Designing a minibinder against Streptomyces immunity protein 10

The target is immunity protein 10 from Streptomyces, possibly a single domain of it.

Target sequence: MELIIHEINQDEEYKTYTLALFTSWGDDVKGFEFQRSLRGPDDRRAPRPPFDSYCVVNEGHNTSFGGVTNVASQDGVLKIEFSEKAQEELGLPTSDVSLVLNLSSDDIEKVKAGLAHVFSYGPDGALPRIIGLSVDN

Starting binder sequence: VKRELEELFEDLKELDDRFIEYVLEKEDSDDDDAYVLRVVVDLDPDEDLEKIEEKIEELLDKNGFEVDDSALAISNRGGKIYFIFQALVKKK

The predicted pose of the binder on its target:
């Protein structure tokens, strides 16, 4: 499955960091929102299992917690591998998704930094294997 | 347990236009009749998110369901905010 990404957005509303990657705006937009909690461990509302990891949301408002197994970024293409369970939860035709980042160099660096931030949140077993998200150049 | 939850959230959708959709998935646990509930809410930008969470939790509690854990996801596309409440739910 391949999407061409034309739009990004970042926000920190409702004590949640969200990085959104979308094909376009309008009624037929496709894409993903990668989220993590900003709540501290002492917060009464802090996430607990099975929700104590990053979350992926798609255009249909489907969600998956801790469902990314691998993330690779190379030459402006972001490859994401989902677990079989996450594939079902998100309604994906395959477990492999390629996001072609048709974005400026600055926006690509924001995507890399945001994904690194999101995919650092969770128990070790929920965190994906990561290649190419270094923003320290 | 599934039918009871379906009736509850079908009724909620009829009474409150903010509740767009719900999904129930059987939890893969042999011990309990537990479900993962997902509720999609069309959130007005000036509404208090914690009040929405409390409303859903209170509705479940009043109808004899236990919420073990819950999580919030938010979708904000083109300025339209959707609140996605996800919870583990079982009959008390």
């Amino acid at each position: 499955m391949e999407l061409i990404i034309h739009e990004i957005n970042q926000d920190e509303e409702y004590k949640t960091y969200t990085l959104a990657l979308f094909t376009s705006w309008g009624d037929d937009v496709k894409g993903f929102e990668f989220q993590r909690s900003l709540r501290g461990p002492d917060d009464r509302r802090a996430p607990r299992p099975p929700f104590d990891s990053y979350c992926v949301v798609n255009e249909g408002h489907n969600t998956s917690f801790g469902g990314v197994t691998n993330v690779a970024s190379q030459d402006g293409v972001l490859k994401i591998e989902f677990s079989e369970k996450a594939q079902e939860e998100l309604g994906l035709p395959t477990s492999d998704v390629s996001l072609v980042l048709n974005l400026s160099s600055d926006d690509i660096e924001k995507v890399k930094a945001g994904l690194a931030h999101v995919f650092s949140y969770g128990p070790d077993g929920a965190l994906p294997r990561i290649i190419g998200l270094s923003v320290d150049n | 347990v599934k039918r009871e939850l379906e009736e509850l959230f079908e009724d909620l959708k009829e009474l409150d236009d903010r509740f767009i959709e719900y999904v129930l998935e059987k939890e893969d646990s042999d011990d309990d009749d537990a479900y993962v509930l997902r509720v999609v809410v069309d959130l007005d930008p000036d509404e208090d998110l914690e009040k929405i969470e409390e409303k859903i939790e209170e509705l479940l509690d009043k109808n004899g369901f236990e919420v073990d854990d819950s999580a919030l996801a938010i979708s904000n596309r083109g300025g339209k905010i959707y609140f996605i409440f996800q919870a583990l739910v079982k009959k008390k």

The structures and binding effects described here, however plausible, are all computed and have not been measured.

1. The first candidate carries E54->N in the binder's second helix, where the glutamate forms a salt bridge with the target's R45. Predicted binding is unchanged, and the starting design remains the incumbent. The shorter, neutral asparagine finds no steady partner. This salt bridge seems dispensable, perhaps because it is exposed to water and the binder's E53 also pairs with R45.

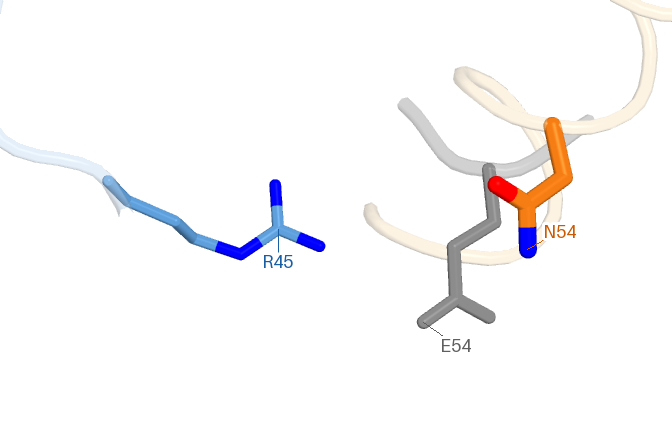
E54->N beside the target's R45, with the old side chain in gray, the new one in orange and target residues in blue. In every panel, a dashed line is a polar contact in that particular model; a bond that most other predictions lack is treated as absent in the text.

2. Next comes E54->Q/S70->M/A87->V. The binder's E54 pairs with the target's R45, while S70 in strand 3 and A87 in strand 4 only graze the target's F51. The candidate ranks level with the incumbent and is set aside. Q54 gives up the salt bridge, and M70 and V87 still just brush F51, so their extra hydrophobic bulk apparently finds little to bury.

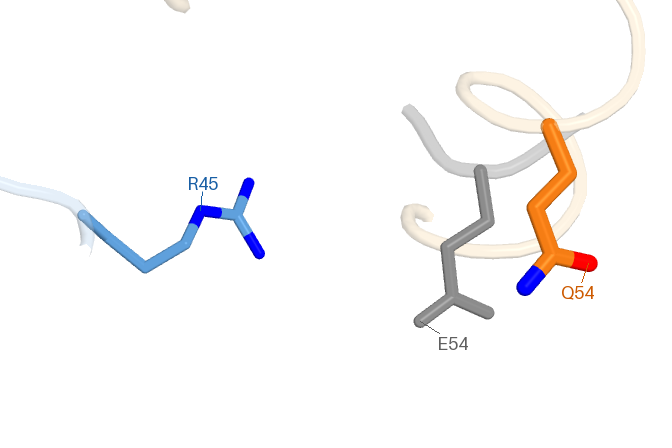
The E54->Q substitution and the target's R45.

3. A71->L/A73->G alters two alanines in the binder's third strand. A71 rests on the target's F51 and F65, and A73 lies lightly against its Q35, C55, V57 and T63. This candidate is predicted to bind more weakly and is dropped. It has no reliable placement on the target, so new contacts cannot be read. Leucine may crowd the phenylalanines, or glycine may loosen the strand, but the two effects cannot be separated.

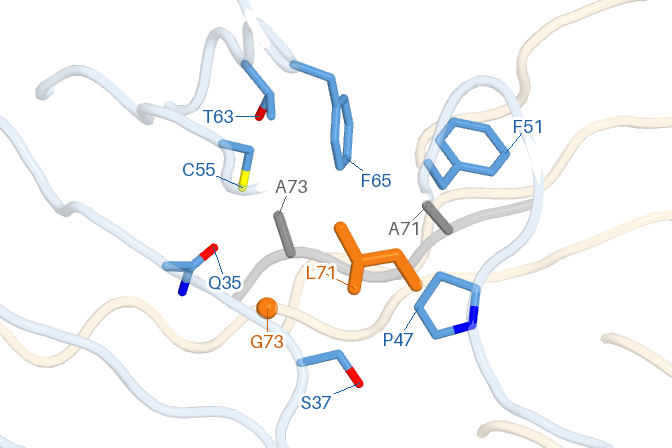
A71->L/A73->G among the target's Q35, S37, P47, F51, C55, T63 and F65.

4. In R38->E/I74->A, the binder's R38, in strand 2, starts out against the target's T63. I74, in strand 3, lies on the target's Y14 and T16 and makes a backbone hydrogen bond to Q35. Predicted binding is reduced, and the incumbent stays. The docking becomes uncertain. Alanine would remove most of the hydrophobic surface covering Y14 and T16, a plausible cause, though the charge reversal at 38 could also contribute.

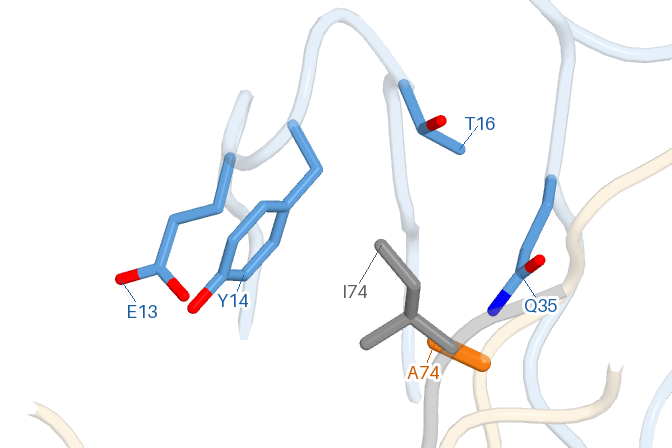
I74->A, laid onto the earlier design's pose, with the target's E13, Y14, T16 and Q35.

5. E57->D/I84->A combines a helix 2 residue that has no steady target contact with a strand 4 isoleucine that sits on the target's H61 and T63. The candidate ranks lower and is discarded. Again, no dependable complex emerges. The truncation at 84 is the likelier culprit, since it would leave a gap over H61 and T63, but neither substitution is tested alone.

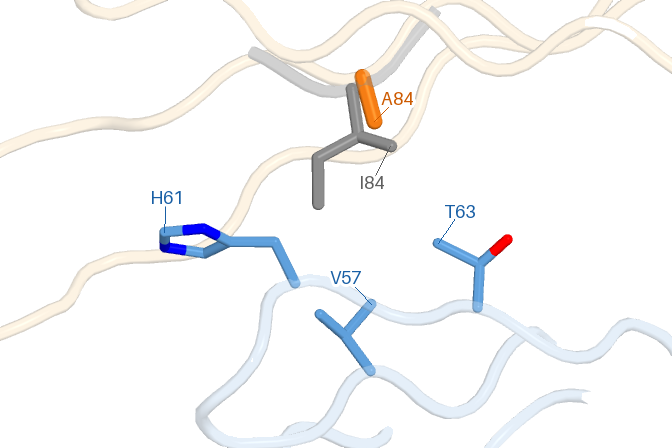
I84->A, superimposed on the earlier design's pose, near the target's V57, H61 and T63.

6. V40->L lengthens a side chain in the binder's second strand that leans on the target's H61. The ranking hardly moves, so valine stays. Leucine meets the same histidine and reaches nothing new, suggesting that there is some room here but little to gain by filling it.

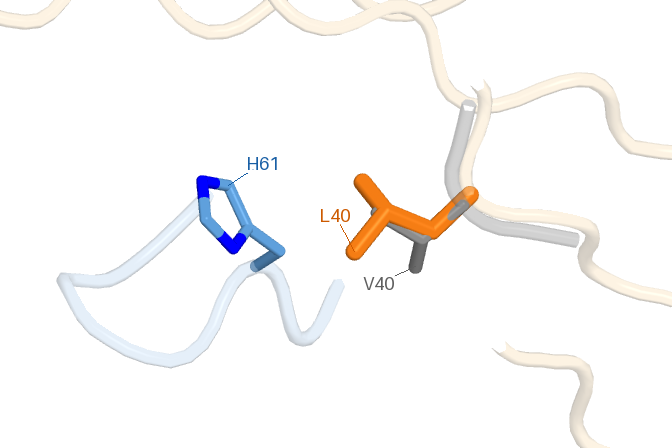
V40->L next to the target's H61.

7. N76->K falls in the binder's third strand, where the asparagine holds the target's E33 through a backbone hydrogen bond. The candidate is predicted to bind more tightly and becomes the incumbent. Lysine keeps the backbone bond and adds salt bridges to the target's D11 and E13. The gain probably comes from placing a long, positive side chain within reach of this acidic patch without disturbing the main chain.

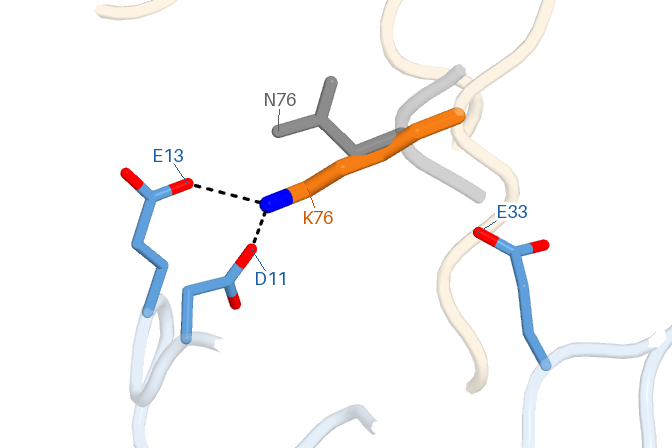
N76->K with the target's D11, E13 and E33.

8. L37->I changes a strand 2 residue of the binder that makes no lasting contact with the target. There is no appreciable change in predicted binding, and leucine is retained. Isoleucine likewise stays out of the interface. Elsewhere, the binder's S75 stops packing against the target's H61, at no evident cost.

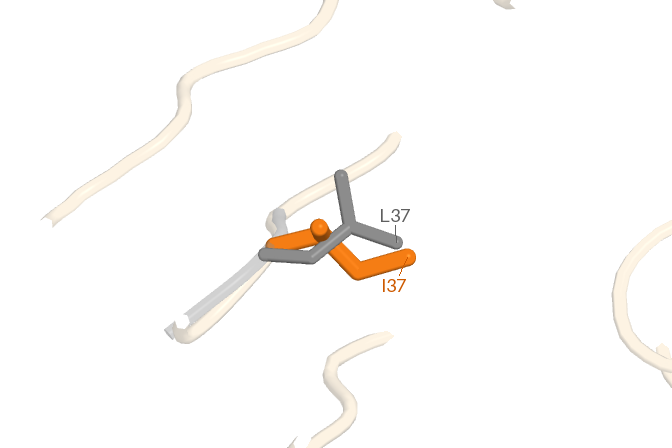
L37->I, with no target residue near enough to be drawn.

9. Y82->T replaces an aromatic ring in the binder's fourth strand that lies against the target's H61. The candidate ranks about the same and is not adopted. Threonine still touches H61, so the ring appears unnecessary. Nearby changes may offset one another: the binder's R77 gains a hydrogen bond to H61 and its L49 settles on the target's Y14, while S75 lets go of H61 and K76 loses its salt bridge to D11.

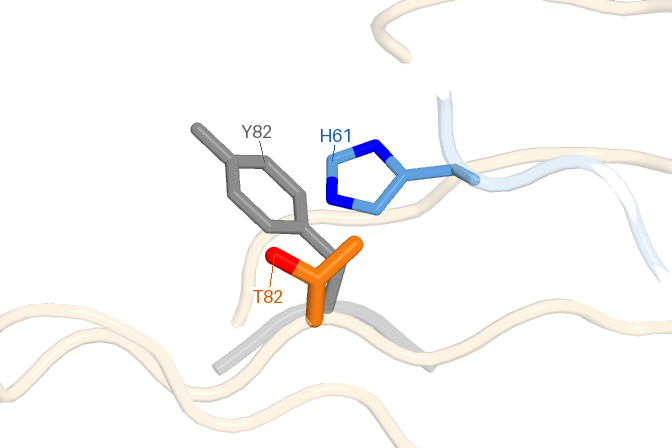
Y82->T and the target's H61.

10. A73->F puts a ring where the binder's alanine just reaches the target's Q35, C55, V57 and T63. Predicted binding is sharply reduced, and the candidate is rejected. No trustworthy pose remains. Because this substitution comes alone, it clearly carries the loss. Most likely the space between the two proteins is too shallow for phenylalanine, which would hold the binder's strand off the target.

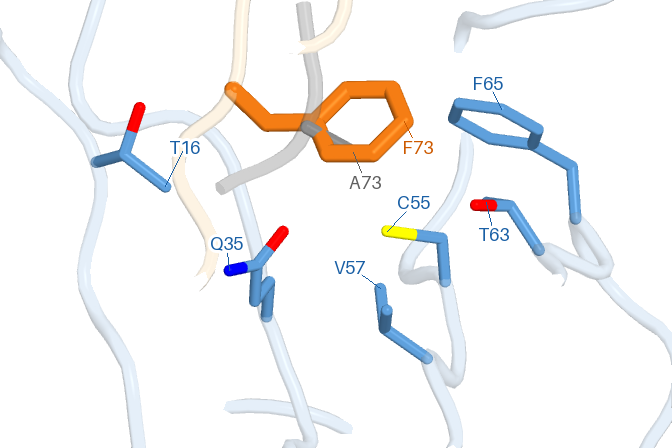
A73->F amid the target's T16, Q35, C55, V57, T63 and F65.

11. A73->V tries a branched side chain at the same binder position, over the target's Q35, C55, V57 and T63. It ranks alongside the incumbent, which keeps its alanine. Valine makes fuller contact with the target's C55, T63 and F65, while the binder's E50 picks up a salt bridge to R45 and S75 slips off H61. The site evidently has room for valine, though the contacts do not explain why the extra packing earns nothing here.

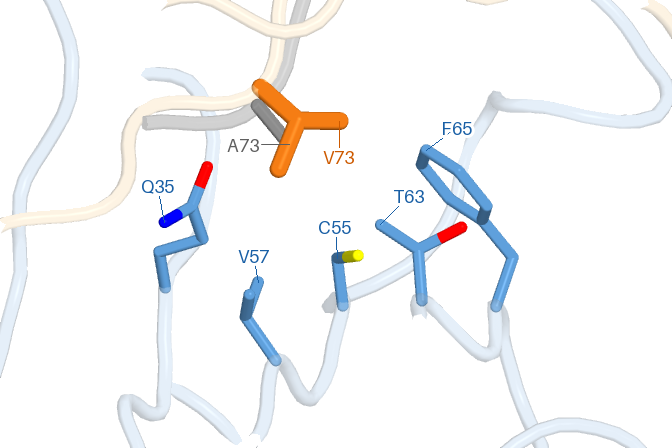
A73->V facing the target's Q35, C55, V57, T63 and F65.

12. R38->K keeps the positive charge at a strand 2 position where, in the incumbent, the binder's arginine only skims the target's H61, N62 and T63. Predicted binding is improved, and this becomes the new incumbent. Lysine donates a hydrogen bond to the backbone of H61, perhaps because its compact amino group fits more easily than a guanidinium. The effect may also be distributed, since the binder's R77 gains contacts with the target's G31 and N58, and E53 packs against R45, although S75 loses H61.

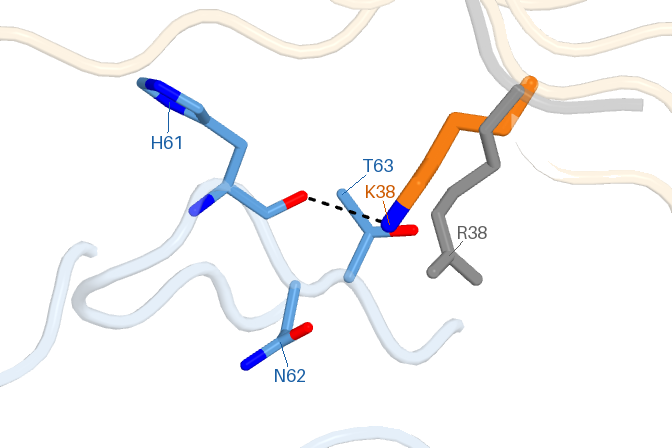
R38->K beside the target's H61, N62 and T63.

13. A71->K/A73->V/R77->I runs along the binder's third strand. A71 sits on the target's F51 and F65, and A73 lightly touches the patch around C55. R77 lies against the target's F22, N58 and E59, hydrogen-bonds to the G31 backbone and forms a salt bridge with E33. The combination is predicted to bind more weakly and is not kept. K71 stays on the phenylalanines, V73 packs as it did before, and I77 contacts V29, F32, E33, N58 and E59 but cannot form the salt bridge. The binder's E53 also loses the target's R45. Valine was harmless alone, so suspicion falls on the charge brought to the aromatic patch or on the lost arginine.

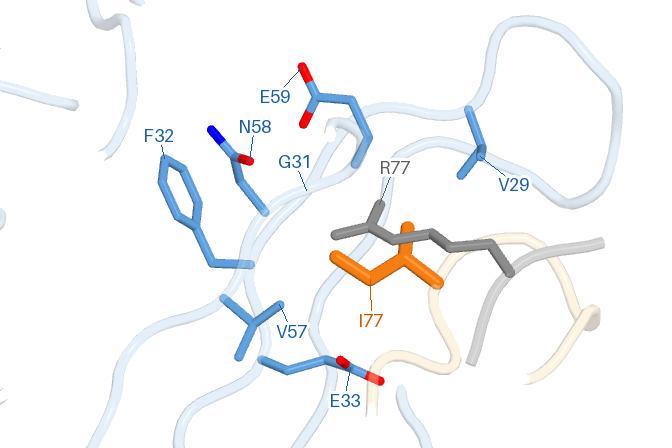
R77->I with the target's V29, G31, F32, E33, V57, N58 and E59.

14. V40->H/Q86->N involves the binder's valine on the target's H61 and a strand 4 glutamine that lies on the target's F51 and hydrogen-bonds to T63. Predicted binding is essentially unchanged, and the incumbent stands. H40 still meets H61, and N86 keeps the bond to T63 while touching both F51 and F65. The binder's K38 shifts its hydrogen bonding from H61 to T63. Both replacements appear able to do the old residues' jobs.

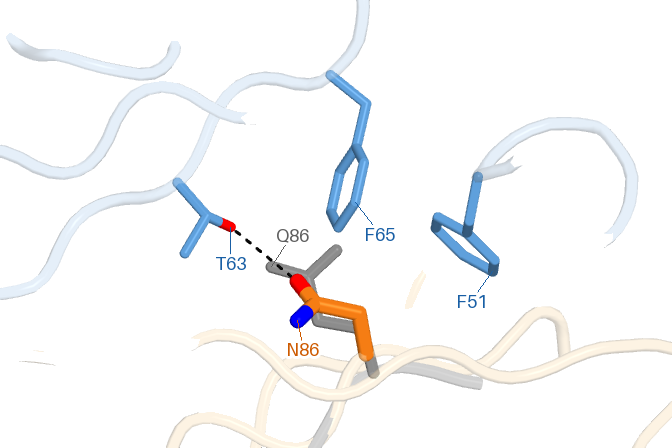
Q86->N against the target's F51, T63 and F65.

15. In P45->I/A71->E/R77->K, the binder's loop proline brushes the target's Y14, A71 rests on F51 and F65, and R77 makes its contacts around E33 and E59. This candidate ranks far lower and is abandoned. I45 has no steady contact, and E71 presses against the target's P47, F51 and F65. K77 bonds to the E59 backbone and touches H61, without the E33 salt bridge. The binder's E54 also loses a salt bridge to the target's R44. Burying a carboxylate among nonpolar rings would be costly, which makes E71 a reasonable suspect, but the other substitutions may share the blame.

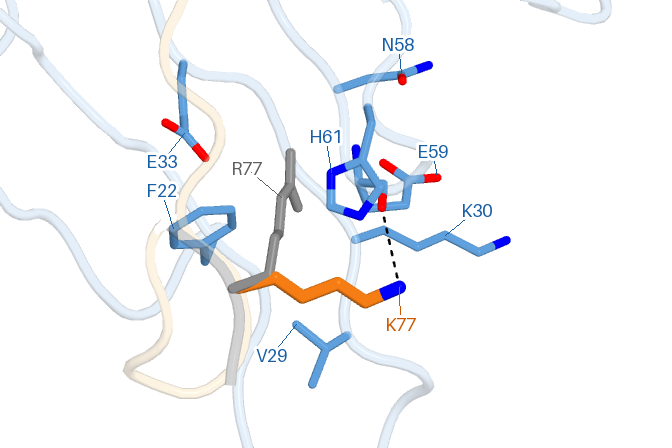
R77->K near the target's F22, V29, K30, E33, N58, E59 and H61.

16. R77->S shortens the binder's arginine, which touches the target's F22, N58 and E59, bonds to the G31 backbone and pairs with E33. The candidate ranks no differently, and arginine stays. Serine only grazes V29, E33 and E59, while the binder's S75 regains a hydrogen bond to the target's H61. The arginine's contacts therefore seem to be worth little overall. That points toward position 71, the other site altered in both candidates 13 and 15, without proving it responsible.

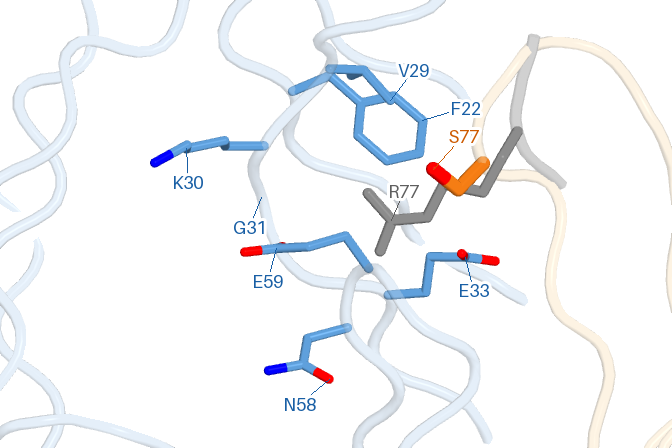
R77->S with the target's F22, V29, K30, G31, E33, N58 and E59.

17. L49->Q/E53->Q/E54->D reworks the binder's second helix. L49 is in marginal contact with the target's Y14, E53 packs and pairs with R45, and E54 forms a salt bridge with R44. The candidate is predicted to bind more tightly and takes over as incumbent. Q49 lies against Y14, Q53 keeps the packing on R45, and D54 pairs with both R44 and R45. The binder's E50 also gains salt bridges to the target's K15 and R39, and a close approach between the binder's E25 and the target's E89, both acidic, disappears. K38 loses its bond to H61. A better arrangement of acids against the target's basic loops is a plausible explanation, though no single substitution can be credited.

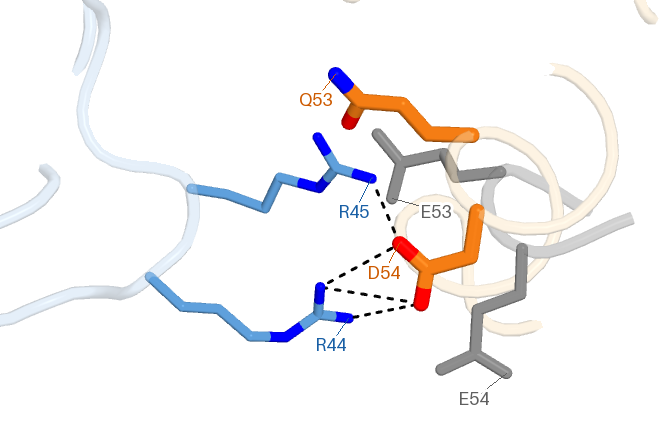
E53->Q/E54->D opposite the target's R44 and R45.

18. I74->P changes the binder's strand 3 residue that covers the target's Y14 and T16 and makes a backbone hydrogen bond to Q35. Predicted binding is reduced, so isoleucine stays. Proline retains these contacts, and the binder's S75 even adds a hydrogen bond to the target's E33, so the contacts alone do not explain the loss. Proline lacks an amide hydrogen and suits a strand poorly. Like the alanine tried earlier, it also offers less hydrophobic surface than isoleucine.

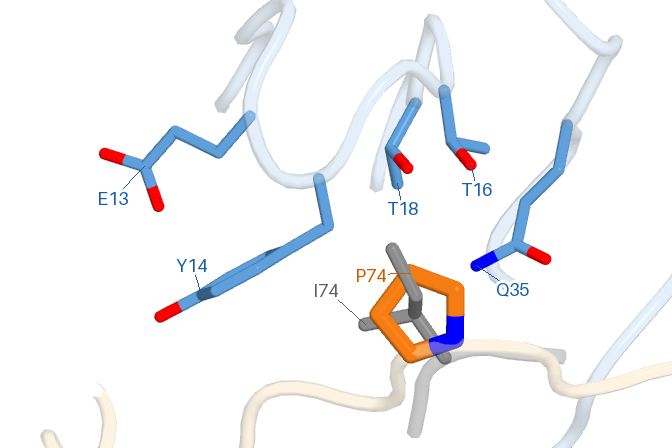
I74->P with the target's E13, Y14, T16, T18 and Q35.

19. D69->A/A73->V alters two positions in the binder's third strand. D69 lies against the target's R48 and forms a salt bridge with it, and A73 lightly touches Q35, C55, V57 and T63. The candidate ranks higher and becomes the incumbent. A69 now sits on the target's F51, and V73 packs against C55, T63 and F65. The binder's A71 loses contact with F65, and E50 loses its salt bridge to K15. Removing a charge beside the aromatic patch while filling the space at 73 may outweigh these losses. Valine alone made no difference in an earlier background, so the gain could come from A69, from the pair, or from valine in its new context.

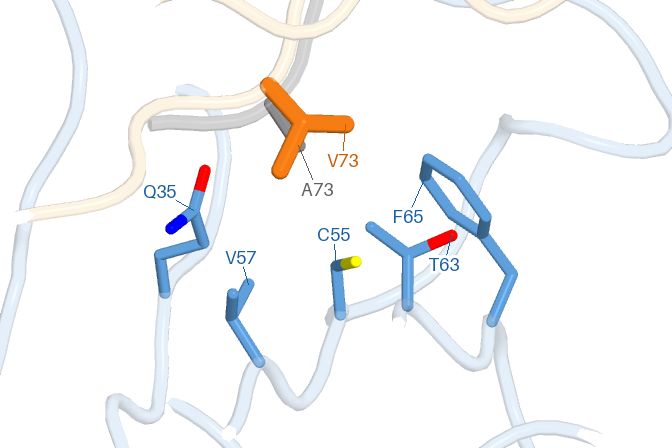
A73->V in this candidate, with the target's Q35, C55, V57, T63 and F65.

Candidate 19 is the best design overall and ranks far above the start, with a confidently predicted interface. It carries R38->K/L49->Q/E53->Q/E54->D/D69->A/A73->V/N76->K.

Final binder sequence: VKRELEELFEDLKELDDRFIEYVLEKEDSDDDDAYVLKVVVDLDPDEDQEKIQDKIEELLDKNGFEVDASALVISKRGGKIYFIFQALVKKK

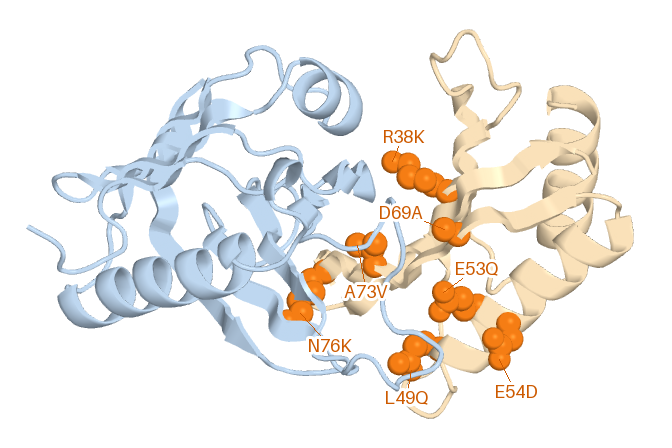
The whole final complex, with the target in pale blue, the binder in pale orange and side chains that differ from the start as orange spheres.

The predictions favor a binder whose third strand lies close to the target, with backbone hydrogen bonds from position 74 to the target's Q35 and from 76 to E33. Along this strand they favor small, nonpolar side chains: alanine at 69 and 71 against the target's F51, and alanine or valine at 73 over C55, T63 and F65. Isoleucine is the best residue seen at 74, over the target's Y14 and T16, and at 84, over H61 and T63, although the evidence for 84 comes from a paired substitution. An amide at 86 can hydrogen-bond to T63.

Around this center, the predictions favor lysine at binder position 76, facing the target's D11 and E13, and lysine over arginine at 38. On helix 2, the preferred arrangement has acids at 50, 54 and 57 facing the target's R39, R44 and R45, with glutamines at 49 and 53. Individual salt bridges can often be spared, and binder positions 40, 77 and 82 each tolerate quite different side chains.

The clearest things to avoid in the binder are a bulky ring at 73 and proline at 74. Larger or charged residues at 71, glycine at 73 and alanine at 74 or 84 also appear only in candidates predicted to bind more weakly, though always in company with other substitutions.